Tuning a minibinder against a clostridial DUF370 protein

The starting design is a 93-residue minibinder that lays a helix and a short strand against its target, a DUF370 domain-containing protein from Clostridia. Nothing here was measured in a lab: the structures and the effects on binding are all computed predictions.

Target sequence: MFLHLGDGYMIPSKEVVLIGDLESTTSSEITEEFLEISDEEGFIVDYSGGNPRSFVLTGETIYLSMISSKTLGSRVDKFTEENGGY

Starting binder sequence: EKEEEKLKKEVKKLAKENIKKIEELEKLAEEIEKKAKGRRRREIRALKDELKVRKLAFMIVVEGLKEYVNWRDARRYARRIVPRLAREVLRLQ

Structure prediction before any mutation:
Amino acid sequence: MFLHLGDGYMIPSKEVVLIGDLESTTSSEITEEFLEISDEEGFIVDYSGGNPRSFVLTGETIYLSMISSKTLGSRVDKFTEENGGY
Amino acid sequence: EKEEEKLKKEVKKLAKENIKKIEELEKLAEEIEKKAKGRRRREIRALKDELKVRKLAFMIVVEGLKEYVNWRDARRYARRIVPRLAREVLRLQ
Repeated sequence: MFLHLGDGYMIPSKEVVLIGDLESTTSSEITEEFLEISDEEGFIVDYSGGNPRSFVLTGETIYLSMISSKTLGSRVDKFTEENGGY
Repeated sequence: EKEEEKLKKEVKKLAKENIKKIEELEKLAEEIEKKAKGRRRREIRALKDELKVRKLAFMIVVEGLKEYVNWRDARRYARRIVPRLAREVLRLQ
């Protein structure tokens, strides 16, 4: 099962640890600092075209997406329920 | 669902413990940085930033600032990341 991050990019949904919000009007100070430092250290793969609305944490990589965190969360929750991922 | 709730509690407990362990590693990394020069200093500085990134990730979990967490994978991540970071810090000591 794969999670679409937009623009044809996909990652295996089982690699997803956490999905968080990057909307500038709703994101927290903690999240903003997390991304600033992650970017400086090269942990980020930007699939958002430079306009991120969400981030996806995996074990080694942080992916940025133009798709909202609510939409991505919905997609992963739906796959988990349908495939018994408990 | 009871099993998932138990796992969520376990992960939050691990996250809190890991924040404390990372703060201890940050202190050690600061001492190493004071003595380090050249490549070793650049390496420990990068490790300090990774320590901060991982600490912030655990703070996001503890503060509920996320839309989705796979609690089984989060537990695995929480168990593995700090021992790796500790080995890397100690290697530069």

The binder's second helix sets V53, L56, M59 and I60 against a hydrophobic surface that includes target L18, I30, F34, I37 and F43. Alongside, binder K52 forms a salt bridge with target E33, and binder D49 lies near target E40 and E41. Binder E67, Y68 and N70 make backbone hydrogen bonds to the target strand at I19 and V17, while Y77 on the binder's third helix rests on target G59.

Every mutation is in the binder, and each mutant is built from and compared with the working design, the best one so far.

The first mutant, A46R, leaves predicted affinity about the same. This second-helix alanine only grazes target E41, and arginine does no more, despite its complementary charge. The starting sequence remains the working design.

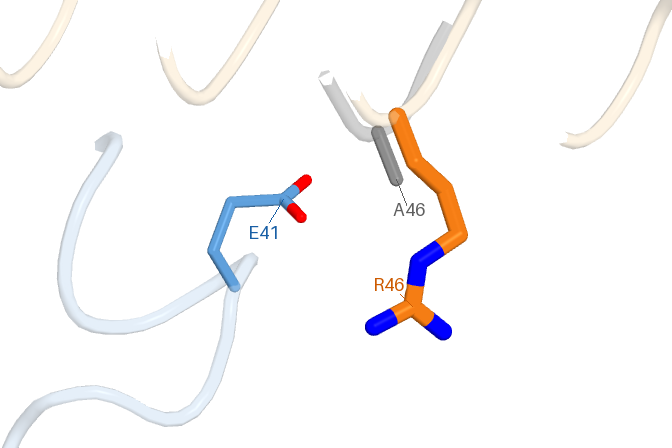
A46R beside target E41, with the old side chain in gray, the new one in orange and the target's residues in blue. Each close-up shows one of several predicted models, with close polar atoms joined by dashes; the discussion ignores those that don't recur across predictions.

R72Y, in the third helix, is also predicted to make little difference. Tyrosine settles against target Y86, which arginine only brushed, but the closer contact brings no clear benefit and is not kept.

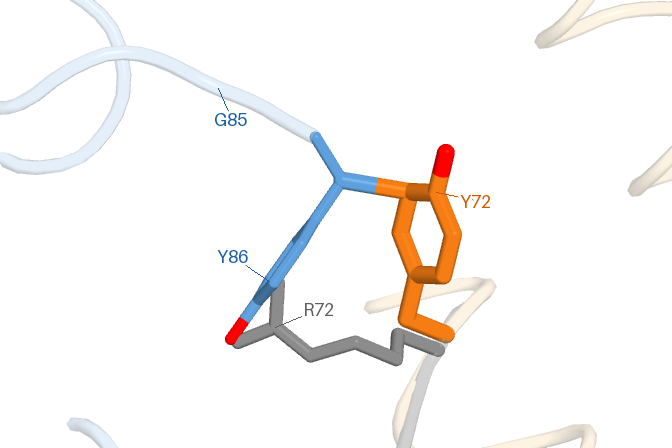
R72Y with target G85 and Y86.

With E67I in the binder's strand, predicted affinity holds steady. The position loses its backbone hydrogen bond to target I19 and its contacts with target S69 and K70. Among several nearby shifts, binder K66 gains a backbone bond to target D21, which may compensate. E67 stays.

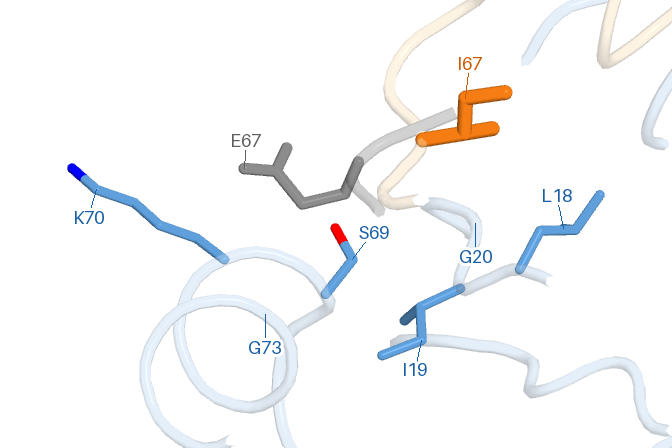
E67I with target L18, I19, G20, S69 and K70.

Combining D49P, E63V and Y68A is predicted to diminish binding, and the mutant has no reliable placement on the target. Beforehand, D49 touched target I37 and E41, E63 skimmed target I30, and Y68 lay against target V16, I19, V76 and D77. Proline could distort the second helix, and alanine strips the strand of a well-packed ring, but the blame cannot be assigned. All three are dropped.

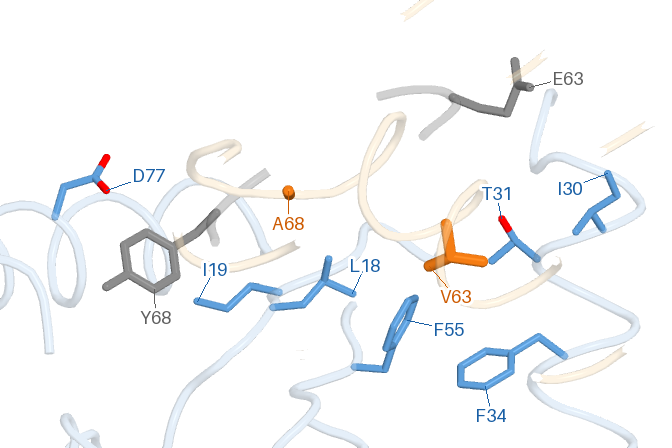
Y68A and E63V, with target residues including I19, I30 and D77.

A57W, in the second helix, hardly moves predicted affinity. Tryptophan reaches target V17, F34 and L57, where alanine made only light contact. Meanwhile binder E50 leaves target F43 and binder L65 leaves target I30, perhaps cancelling the gain, and alanine is retained.

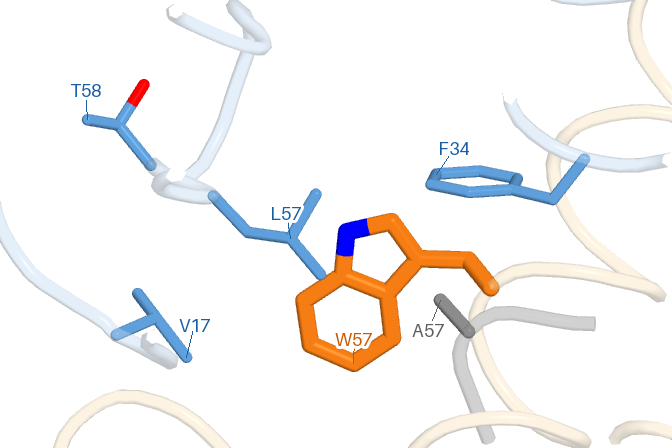
A57W among target V17, F34, L57 and T58.

The V53I mutant is predicted to bind about as well as the working design. Valine already sits among target F34, I37, S38 and F43, and isoleucine merely extends that reach to E41. The smaller side chain seems sufficient, and it stays.

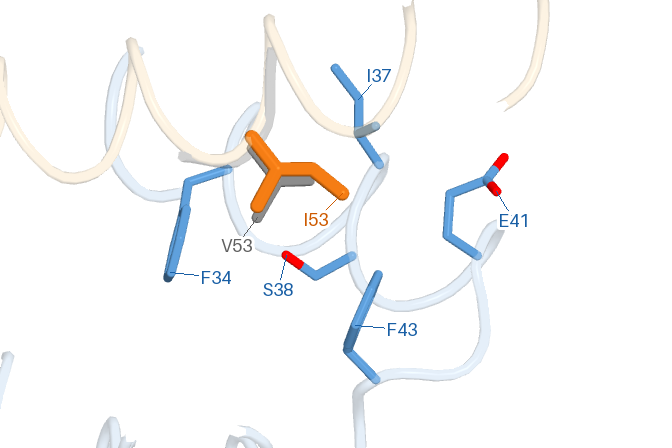
V53I with target F34, I37, S38, E41 and F43.

E1G, E4A and A46M together leave predicted binding essentially unchanged. Positions 1 and 4, at the binder's N-terminal end, have no lasting contact with the target before or after, and methionine at 46 just grazes target E41 as alanine did. None is carried forward.

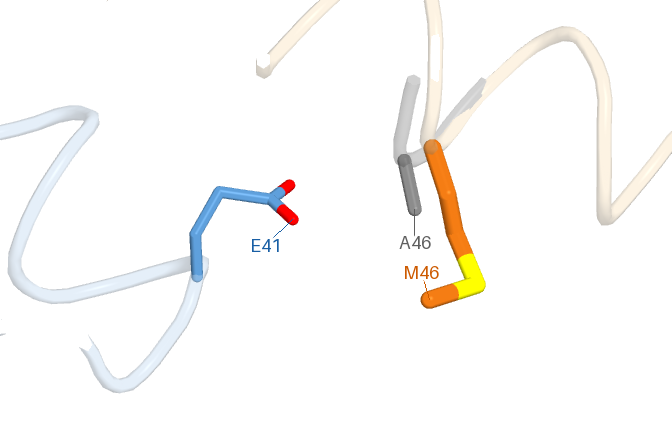
A46M beside target E41.

For E4I, the prediction is again neutral. Neither side chain at this first-helix position engages the target. Binder N70 picks up a contact with target Y86, but the working design is still the starting sequence.

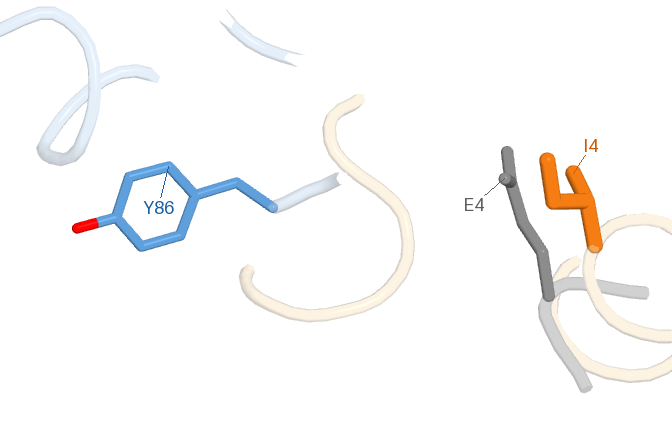
E4I, shown with target Y86.

D73A, in the third helix, is predicted to boost binding. Aspartate hovered at the edge of target K14, V16 and V17, whereas alanine fits against V17. A small nonpolar group probably suits that valine better than a carboxylate, which is costly to pull out of water. Although binder K66 and V69 lose contact with target L18, D73A enters the working design.

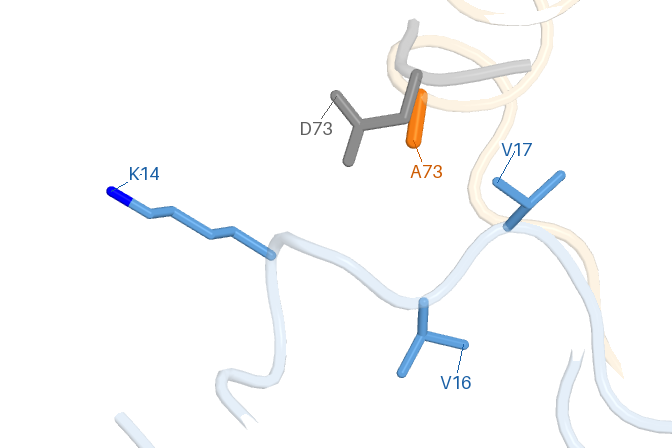
D73A with target K14, V16 and V17.

With D49G added in the second helix, predicted affinity rises sharply. Aspartate pressed its negative charge close to target E41, and glycine, which scarcely meets that residue, likely relieves the repulsion. The earlier proline removed the charge too, but came with two other mutations and its own backbone constraints. Nearby, binder V53 trades target F34 for S38 and E41, and binder R54 gains a hydrogen bond to the backbone of target G59. The working design now carries D49G and D73A.

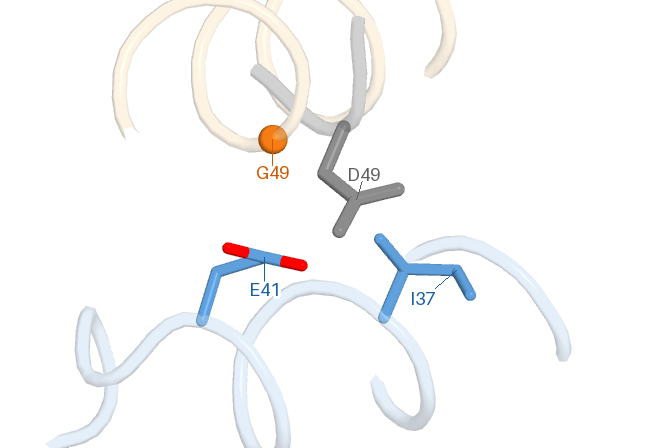
D49G with target I37 and E41.

The R84W mutant is predicted to bind more weakly and is set aside. Neither residue at this third-helix position holds a contact with the target. Binder Y77 does slip off target L57, but the contacts offer no direct explanation.

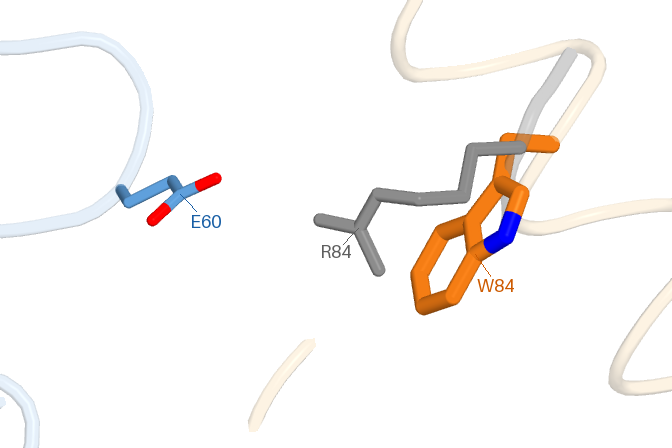
R84W, shown with target E60.

When V53I, R54A and E67R are made together, predicted affinity falls steeply. Isoleucine 53 adds target F34 to its contacts, and arginine 67 keeps the backbone bond to target I19 while reaching target K70. Alanine 54, however, gives up both the contact with target F43 and the hydrogen bond to target G59. That loss is a plausible cause, though this mutant cannot separate the three changes, and none is kept.

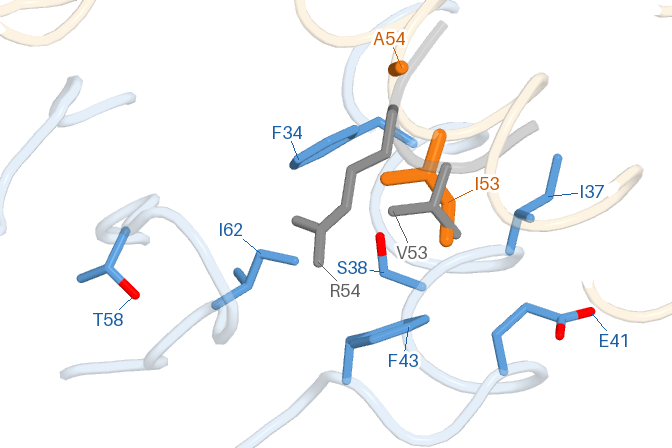
V53I and R54A, with target residues including F34, I37, E41 and F43.

I60M, in the second helix, is predicted to diminish binding. Methionine keeps target F34 but exchanges target L18 for T31 and F55. The compact, branched isoleucine may fit this hydrophobic patch better than a longer, flexible chain, and it remains in place.

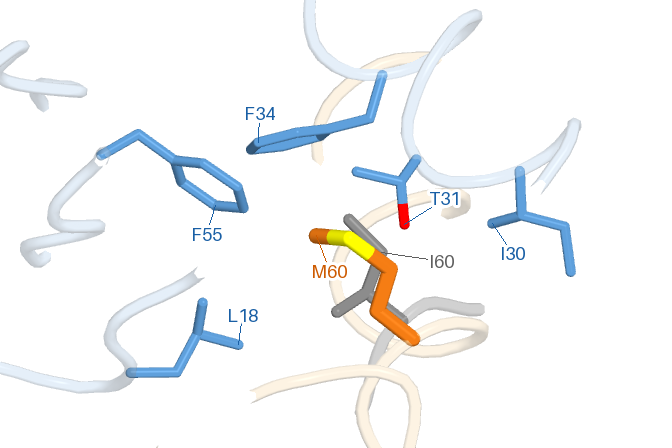
I60M among target L18, T31, F34 and F55.

R54L on its own brings a large fall in predicted affinity. Leucine cannot donate arginine's side-chain hydrogen bond to the backbone of target G59, and it loses target F43 as well. The third helix also loosens, with binder A73 leaving target V17 and binder Y77 leaving target L57. This single mutation shows that position 54 matters in the model, and arginine stays.

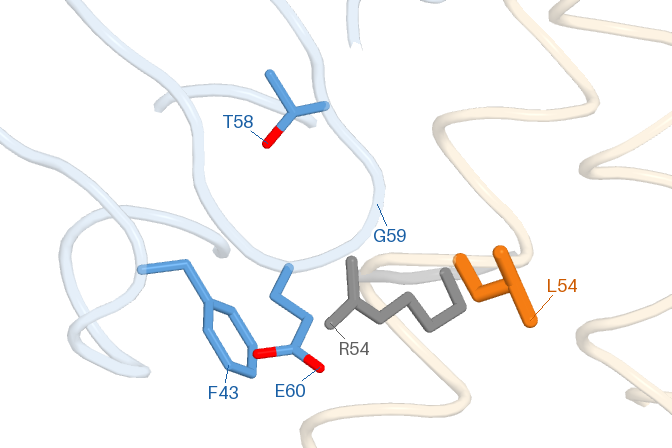
R54L with target F43, T58, G59 and E60.

Predicted affinity falls with A57L. Leucine moves from alanine's partner, target F34, to target F55, L57 and I62. At the same time binder R54 loses its bond to target G59, and binder E50 comes close to the like-charged target E60. The extra bulk may nudge the helix out of position. Tryptophan was tolerated here earlier, but in a design that had no such R54 bond to lose. The working design keeps alanine.

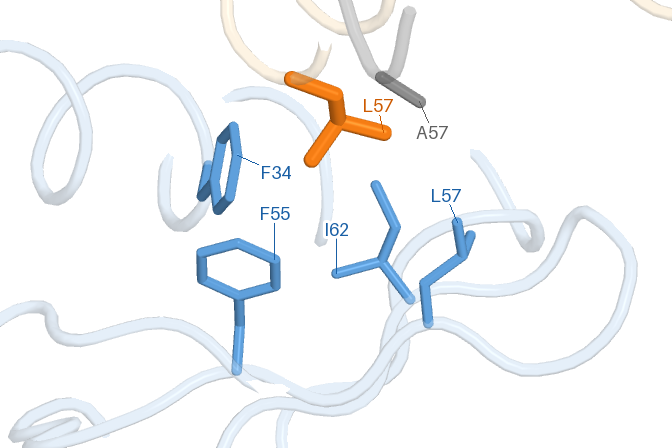
A57L among target F34, F55, L57 and I62.

A mutant carrying E1S, K66A and Y68W is predicted to bind more tightly. Tryptophan preserves tyrosine's contacts with target V16, I19 and V76 and the backbone bond to I19, while adding a contact with target G73 and a hydrogen bond to target D77. In the adjoining loop, alanine 66 nestles against target L18, which lysine only brushed, and position 1 still has no steady contact. The broader ring and the closer loop packing could both contribute, but neither is tested alone. All three mutations join the working design.

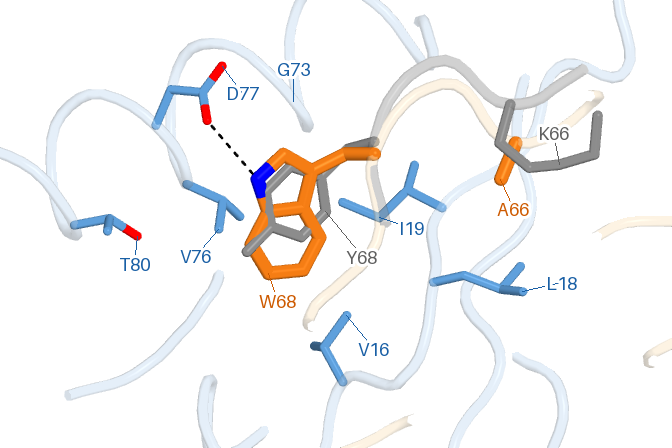
Y68W and K66A, with target residues including V16, L18, I19, G73, V76 and D77.

R54T is predicted to diminish binding and is not adopted. Threonine is polar but apparently too short to reach the backbone of target G59, and the hydrogen bond disappears, as it did with alanine and leucine. Binder V53 also loses target E41, and binder Y77 loses target L57.

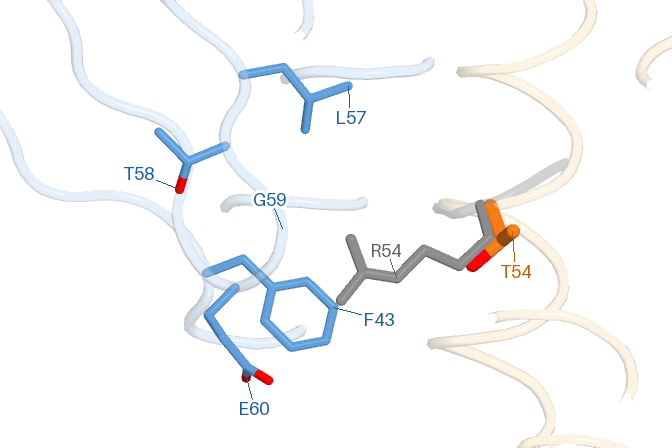
R54T with target F43, L57, T58, G59 and E60.

The best design overall carries E1S, D49G, K66A, Y68W and D73A. It is predicted to bind far more tightly than the start, and its interface is modelled with confidence.

Final binder sequence: SKEEEKLKKEVKKLAKENIKKIEELEKLAEEIEKKAKGRRRREIRALKGELKVRKLAFMIVVEGLAEWVNWRAARRYARRIVPRLAREVLRLQ

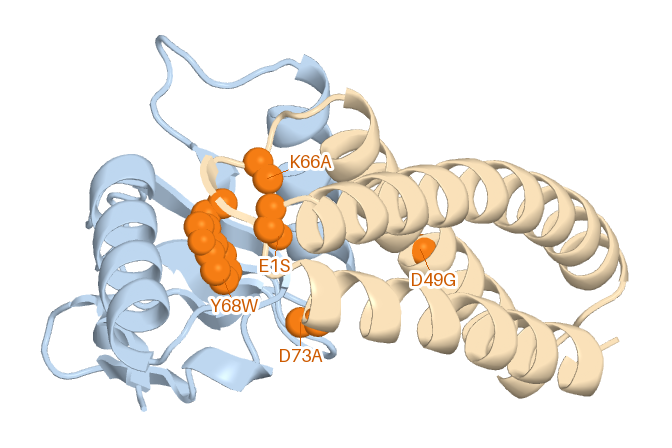
The final complex, with the target in pale blue, the binder in pale orange and side chains that differ from the start as orange spheres.

Against this target, the predictions favor a hydrophobic helix face next to a backbone-paired strand. On the helix, binder V53, L56, M59 and I60 cover target I30, F34, I37 and F43, with isoleucine preferred to methionine at 60 and alanine sufficient at 57. Long basic side chains flank that face: binder K52 pairs with target E33, and binder R54, which no tested replacement matches, reaches the backbone of target G59. Binder positions 67, 68 and 70 supply backbone bonds to target I19 and V17. The best design places a large aromatic at 68, with small nonpolar residues at 66 and 73 against target L18 and V17.

The predictions argue against an acid at binder 49, beside target E41, where glycine does well, or at binder 73, beside target V17. They also discourage shortening R54 or adding bulk that costs its hydrogen bond, and they give no reward for the larger or more hydrophobic side chains tried at the binder's outlying positions 4, 46, 72 and 84.